# Mutations in a minibinder against a Mycobacteriales glyoxalase

The target was a glyoxalase from Mycobacteriales.

Target sequence: MSSVFFADIPETEPIWKNAVGDSALEIRHVGTYVELRFPDAITIDRRSTGARHAVWYSCLGALDHARVVQFDKDALRIVADSGS

Starting binder sequence: SLSRSRLRLRIKIGEQEVEVSAVGEKSEDGEVSQIDDTQALVEVTYKLKSGETAKVFLIVDVEKLEAKISYAKDEDGKPIKVNEKVKVRRISN

A model of the two together, with the target as the first chain:
Amino acid sequence: MSSVFFADIPETEPIWKNAVGDSALEIRHVGTYVELRFPDAITIDRRSTGARHAVWYSCLGALDHARVVQFDKDALRIVADSGS
Amino acid sequence: SLSRSRLRLRIKIGEQEVEVSAVGEKSEDGEVSQIDDTQALVEVTYKLKSGETAKVFLIVDVEKLEAKISYAKDEDGKPIKVNEKVKVRRISN
Repeated sequence: MSSVFFADIPETEPIWKNAVGDSALEIRHVGTYVELRFPDAITIDRRSTGARHAVWYSCLGALDHARVVQFDKDALRIVADSGS
Repeated sequence: SLSRSRLRLRIKIGEQEVEVSAVGEKSEDGEVSQIDDTQALVEVTYKLKSGETAKVFLIVDVEKLEAKISYAKDEDGKPIKVNEKVKVRRISN
């Protein structure tokens, strides 16, 4: 099981709410962060979020057993990664 | 219930040290959020060799006092890799 964290502020809500996984996602609120838990991968299409440049590139807080494979003007894609 | 009221950590990333305190409190140097009874998410400010300020996110086991760098980003929010060893101490007060 992998996790990604986003800042829990109104500006990031469209970002993590638009996350799409291959399987069901679990959402938890952890301190000042939102944690998305996923078994395999998630994708967030930037255009679907409406996020401004500064919000988009600053939204990502932390990863647990996960690796960013795309983070650009088009999408944020994160996959499960149990090690190096 | 662990670390609910007061958690003070000294975190060393390579040669840089920061102190972070109490879950949910922001400081000049970092912020601690509790994930569960044994783990915390710690965000710290870190100075890159370029002189640029970065944010480094750690997953800390507060029982074992072990940590790893989970994620880091530069001033523009772009992902970066910080290849440093991390040490954590709990400090009293």

All the structures and binding effects described here were computed, and none was measured.

## Step 1: Arginine in place of Ile59

With arginine in place of the binder's Ile59, predicted binding weakened relative to the starting design. The isoleucine, on strand 5, had only grazed the target's Leu63 and Asp64. An arginine might have been expected to pair with that aspartate, but the variant could not be placed reliably on the target. Perhaps a long, charged side chain fitted poorly where a compact hydrophobic one had been. The starting sequence remained the working design.

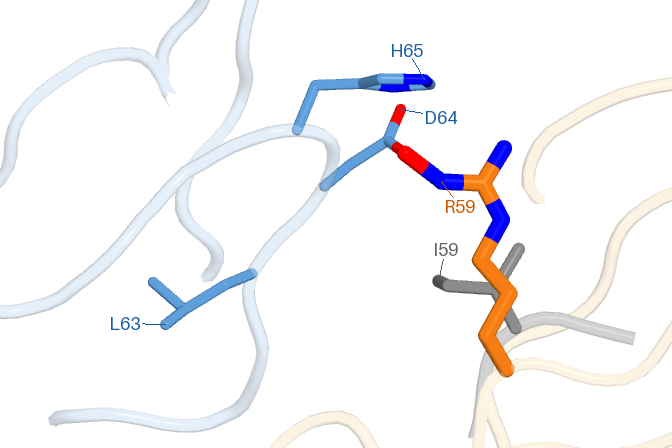
Arginine in place of Ile59, with the old side chain gray, the new one orange and the target's Leu63, Asp64 and His65 blue. In every panel, a dashed line is a polar contact in that particular model; the discussion ignores those that don't recur across predictions.

## Step 2: Methionine in place of Leu41, tyrosine in place of Ile59, tryptophan in place of Gly77

After methionine went in place of Leu41, tyrosine in place of Ile59 and tryptophan in place of Gly77, computed binding was worse than that of the working design. Leu41, on strand 4, had rested against the target's Phe5, Tyr33 and Ala62, while Ile59 and the loop residue Gly77 made only glancing contacts. No dependable complex emerged. Two new aromatic side chains may have crowded the interface, but the three effects could not be separated, and all three mutations were dropped.

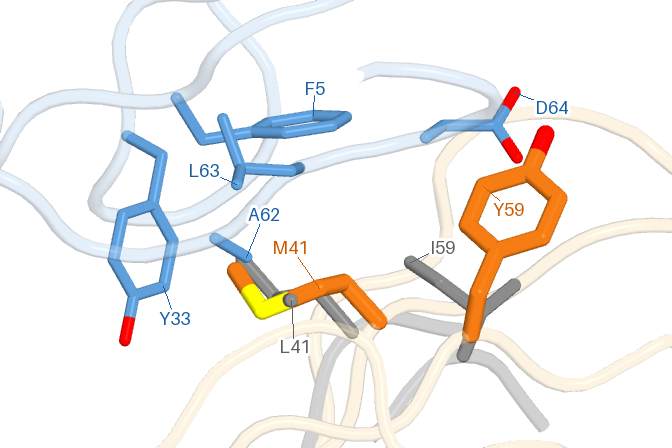
Methionine in place of Leu41 and tyrosine in place of Ile59, with the target's Phe5, Tyr33, Ala62, Leu63 and Asp64.

## Step 3: Serine in place of Gly24, asparagine in place of Ser33, proline in place of Gln34

According to the model, serine in place of Gly24, asparagine in place of Ser33 and proline in place of Gln34 likely had little net effect on binding. On strand 3, Ser33 had leaned on the target's Val30. Asparagine kept that contact, reached the target's Gly31 and Tyr33, and hydrogen-bonded to the backbone of its Thr32. Binder position 34 still just brushed Val30, and loop position 24 had no lasting contact either way. The added contacts brought no evident benefit, and the set was not kept.

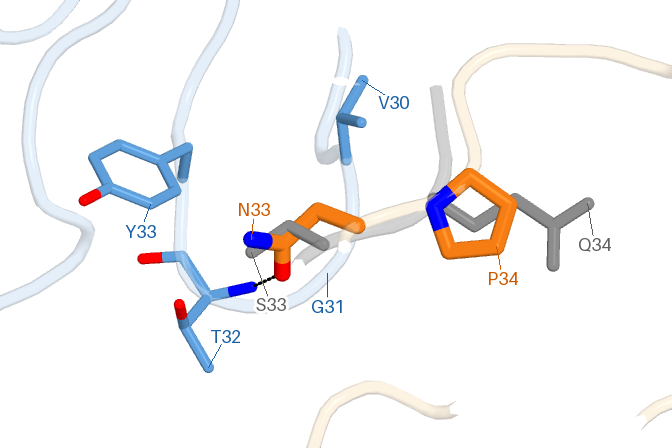
Asparagine in place of Ser33 and proline in place of Gln34, with the target's Val30, Gly31, Thr32 and Tyr33.

## Step 4: Leucine in place of Ser70, methionine in place of Lys73 and Gly77

The form with leucine in place of Ser70 and methionine in place of both Lys73 and Gly77 was predicted to perform worse than the working design. Strand 6 had held the target's backbone through hydrogen bonds, from Ser70 to the target's Leu63 and from Lys73 to its Ser58 and Leu60. Leucine and methionine side chains cannot donate such bonds, which may explain the loss, although there was no trustworthy structure to check. The mutations were discarded.

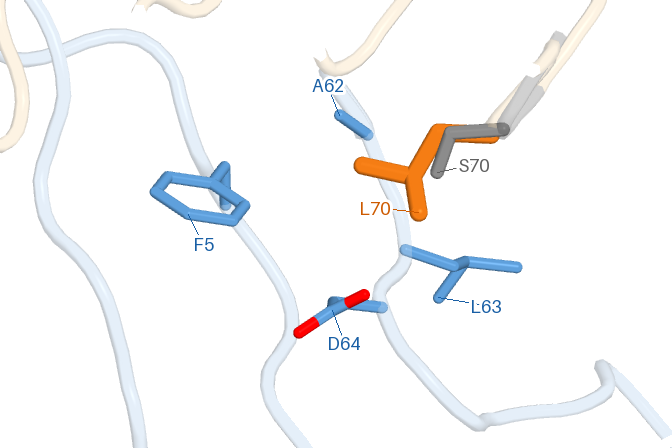
Leucine in place of Ser70, overlaid on the earlier design's pose, with the target's Phe5, Ala62, Leu63 and Asp64.

## Step 5: Threonine in place of Leu41, glutamine in place of Glu43, asparagine in place of Tyr71

Threonine in place of Leu41, glutamine in place of Glu43 and asparagine in place of Tyr71 were together predicted to disfavor complex formation. Leu41 had supplied hydrophobic packing, Glu43 had hydrogen-bonded to the target's Tyr33, and Tyr71, on strand 6, had covered the target's Leu60 and Ala62. With three contact residues altered at once and the variant's placement uncertain, no single mutation could be blamed. The working design stood.

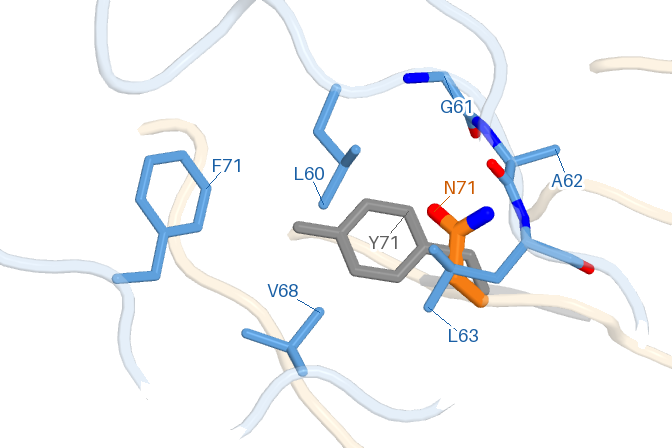
Asparagine in place of Tyr71, overlaid on the earlier design's pose, with target residues including Leu60, Gly61 and Ala62.

## Step 6: Isoleucine in place of Ser33, methionine in place of Ser70, glutamate in place of Lys73

Isoleucine in place of Ser33, methionine in place of Ser70 and glutamate in place of Lys73 amounted to a predicted loss for binding. The model settled on no clear arrangement, so the fate of the contact with the target's Val30 was unknown. Strand 6 again lost two hydrogen-bond donors, and a glutamate would plausibly be repelled by the backbone carbonyls that suit a lysine. None of these mutations was carried forward.

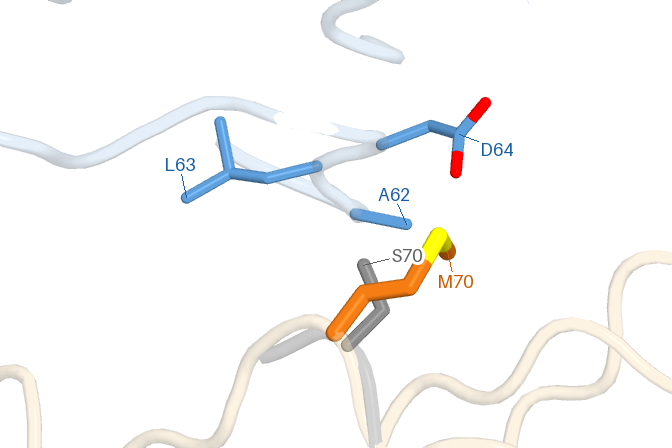
Methionine in place of Ser70, overlaid on the earlier design's pose, with the target's Ala62, Leu63 and Asp64.

## Step 7: Proline in place of Lys47

With proline in place of Lys47, predicted binding was about unchanged relative to the working design. This strand 4 lysine had no persistent contact with the target, which fitted the result. However, proline tends to disrupt strands, and the variant's binding mode was uncertain, so this was weak evidence that the mutation was harmless. Lysine stayed.

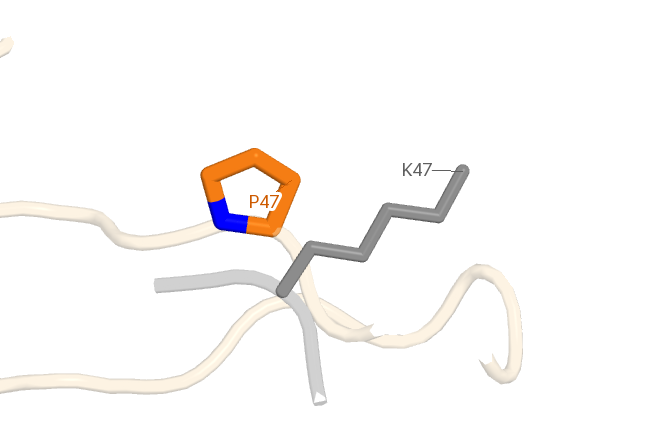
Proline in place of Lys47, with no target residue near enough to draw.

## Step 8: Tyrosine in place of Ile35

Modelled binding with tyrosine in place of Ile35 was on par with that of the working design. The isoleucine, on strand 3, had lain against the target's Phe5. Tyrosine preserved that packing, extended it to the target's Asp64, and hydrogen-bonded to both Glu35 and Asp64 of the target. The cost of stripping water from those carboxylates may have offset the new bonds. Isoleucine was retained.

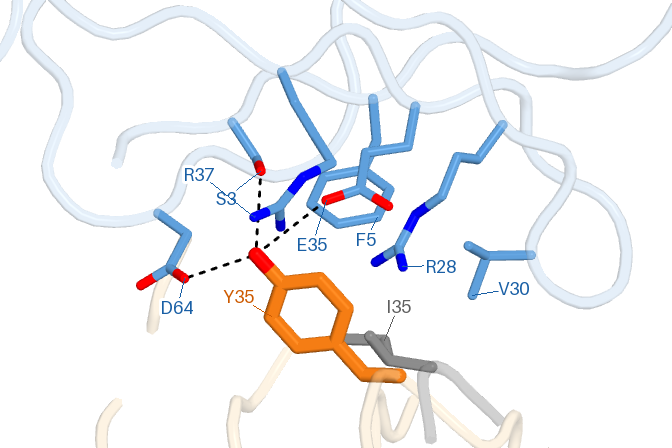
Tyrosine in place of Ile35, with target residues including Phe5, Glu35 and Asp64.

## Step 9: Aspartate in place of Tyr71

By the model's account, aspartate in place of Tyr71 likely diminished binding. It removed the ring that had covered the target's Leu60 and Ala62, and no convincing complex was found. A carboxylate would probably be poorly accommodated among nonpolar side chains and backbone carbonyls. The mutation was set aside.

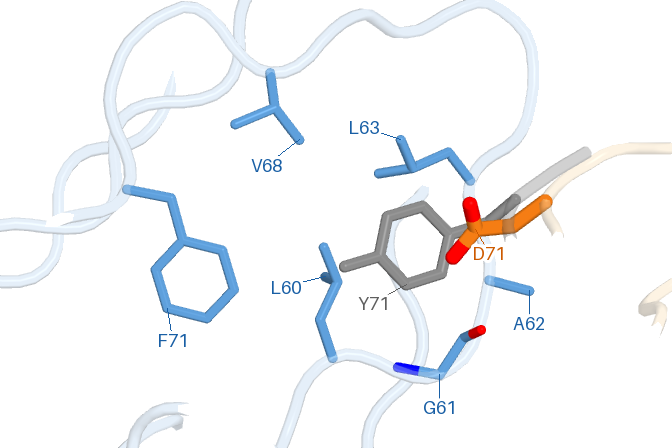
Aspartate in place of Tyr71, with target residues including Leu60, Gly61 and Ala62.

## Step 10: Arginine in place of Tyr71

Against the target, the form with arginine in place of Tyr71 was computed to perform worse than the working design. It too lacked a reliable bound structure and was dropped. Since both charges had now fared badly as single mutations, the surface around the target's Leu60 and Ala62 seemed to prefer an uncharged partner.

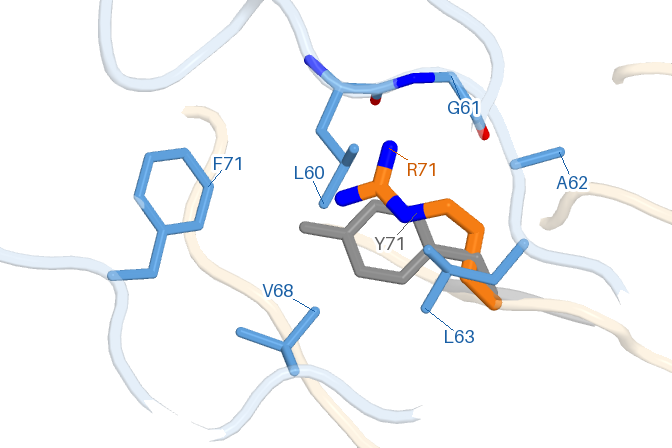
Arginine in place of Tyr71, overlaid on the earlier design's pose, with target residues including Leu60, Ala62 and Phe71.

## Step 11: Arginine in place of Gln39, asparagine in place of Tyr71, lysine in place of Arg89

Arginine in place of Gln39, asparagine in place of Tyr71 and lysine in place of Arg89 were predicted to favor complex formation by a large margin. On strand 4, Gln39 had made no stable contact, whereas arginine formed a salt bridge with the target's Asp64. Asn71 traded the tyrosine's packing for contact with the target's Gly61 and a hydrogen bond to its backbone. Position 89, on strand 7, stayed out of the interface. Elsewhere, the backbone of Ile35 gained a hydrogen bond to the target's Arg28, while Ser70 and Lys73 settled against the target's Ala62 and Leu60, respectively.

The salt bridge and the closer fit along strand 6 were both plausible contributors, but neither was isolated. Asn71 had also appeared in the unfavorable set of step 5, so it did not guarantee a gain. This triple mutant became the working design.

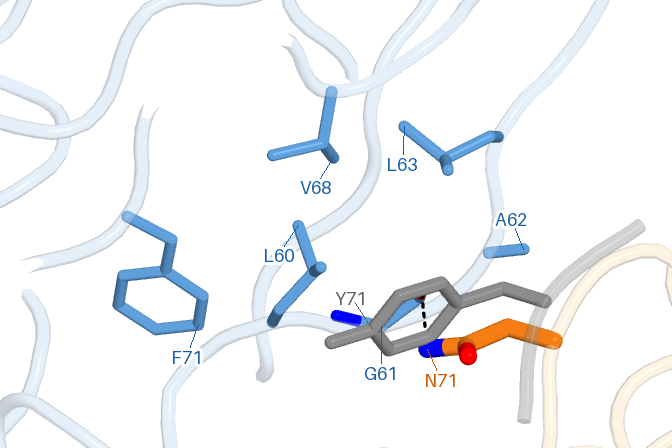
Asparagine in place of Tyr71, with target residues including Leu60, Gly61 and Ala62.

## Step 12: Valine in place of Ala40

Valine in place of Ala40 was a predicted gain for binding. Neither residue made sustained contact with the target, so the contacts did not explain it. Valine favors β-structure and may have steadied strand 4 between the binder's Arg39 and Leu41, both of which faced the target. The mutation joined the working design.

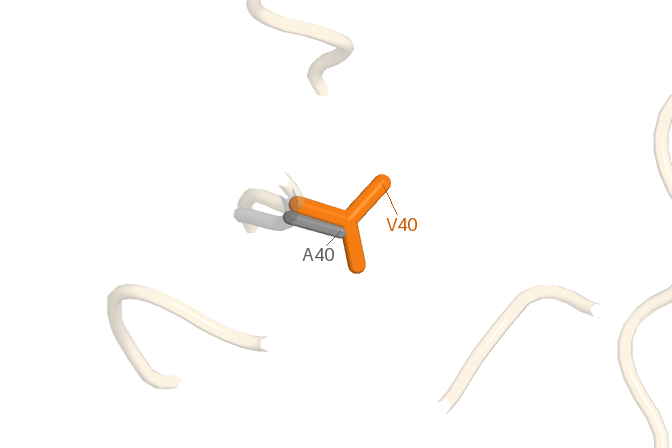
Valine in place of Ala40, with no target residue near enough to draw.

## Step 13: Aspartate in place of Glu43, leucine in place of Lys73, asparagine in place of Asp76

With aspartate in place of Glu43, leucine in place of Lys73 and asparagine in place of Asp76, predicted binding weakened sharply. Asp43 kept the hydrogen bond to the target's Tyr33, and loop position 76 still skimmed the target's Ser58. Leu73, however, lost the lysine's bonds to the target backbone at Ser58 and Leu60, and scarcely reached Leu60 at all. That made it the likeliest cause, though it was not tested alone. The set was rejected.

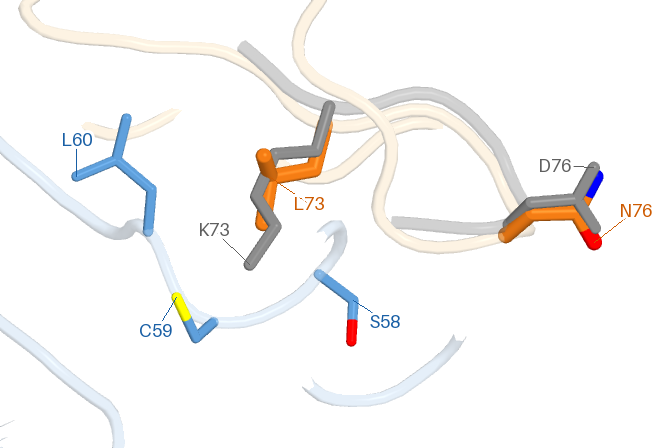
Leucine in place of Lys73 and asparagine in place of Asp76, with the target's Ser58, Cys59 and Leu60.

## Step 14: Tyrosine in place of Phe57

The model suggested that tyrosine in place of the binder's Phe57 had essentially no effect on binding. Either ring, projecting from strand 5, sat against the target's Tyr33, Gly61 and Ala62. The added hydroxyl found no hydrogen-bond partner on the target, and the binder's Lys73 lost its packing against the target's Leu60. The working design kept phenylalanine.

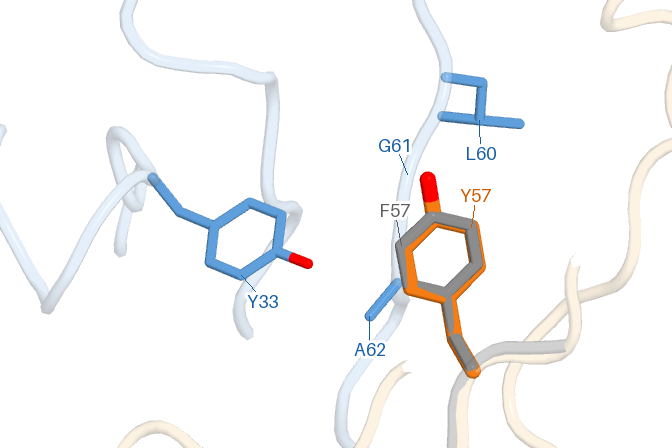
Tyrosine in place of Phe57, with the target's Tyr33, Leu60, Gly61 and Ala62.

## Step 15: Glutamine in place of Gly77

The form with glutamine in place of Gly77 was predicted to perform far worse than the working design. The glycine had lightly touched the target's Tyr57 and Ser58, and glutamine made fuller contact with Ser58, so the contacts offered little explanation. The loop may need a backbone conformation that only glycine adopts easily. That would also fit the losses with tryptophan and methionine here, although those came with other mutations. Glycine stayed.

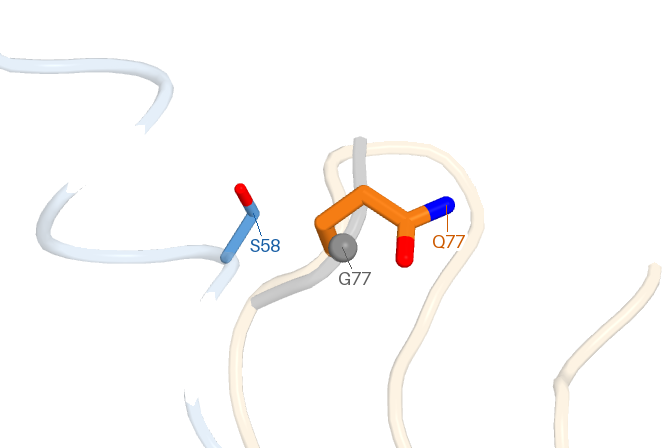
Glutamine in place of Gly77, with the target's Ser58.

## Step 16: Alanine in place of Ser70

Alanine in place of Ser70 was predicted to favor complex formation relative to the working design. Serine had touched the target's Ala62 and hydrogen-bonded to the backbone of its Leu63. Alanine kept the packing and bonded to Leu63 main chain to main chain, as paired strands do. A small side chain may let the two backbones close up, consistent with the poor showing of the sets that placed leucine or methionine here. The mutation was kept.

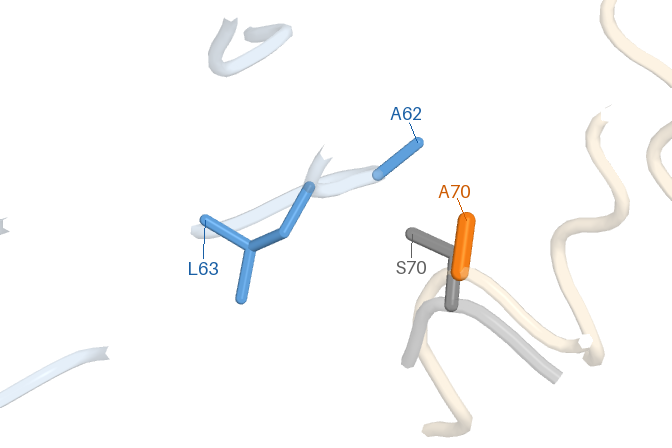
Alanine in place of Ser70, with the target's Ala62 and Leu63.

## The resulting design

The best design overall carried Arg39, Val40, Ala70, Asn71 and Lys89. It was predicted to bind far better than the starting design, and its interface was modelled with confidence.

Final binder sequence: SLSRSRLRLRIKIGEQEVEVSAVGEKSEDGEVSQIDDTRVLVEVTYKLKSGETAKVFLIVDVEKLEAKIANAKDEDGKPIKVNEKVKVKRISN

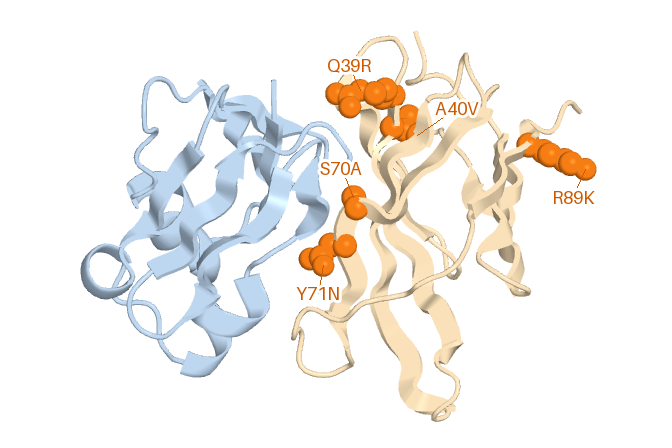
The whole final complex, with the target pale blue, the binder pale orange and the side chains that differ from the start as orange spheres.

## What this target wants from a binder

The predictions favored a binder whose strand 6 hydrogen-bonded to the target's backbone between Ser58 and Leu63. That meant a small residue at position 70, with alanine the best tried, an uncharged one at 71, and lysine at 73. In the final complex, Asn71 bonded to the target backbone at both Leu60 and Gly61.

Alongside, they favored hydrophobic packing, with the binder's Ile35 and Leu41 on the target's Phe5, Leu41 and an aromatic ring at 57 on its Tyr33, and Pro79 on its Phe71. Polar contacts completed the site: the binder's Glu31, never varied, bonded to the target's Thr32, and Glu43 to its Tyr33. Arg39 paired with the target's Asp64 despite lying near the like charge of its Arg37. Valine at binder position 40 helped without any steady contact.

The predictions argued against a charge at binder position 71, arginine at 59 and replacing Gly77. Bulky residues at 70 and the loss of Lys73 also looked unfavorable, though only combined mutations tested them. Extra contacts at binder positions 33 and 35 came with no predicted gain.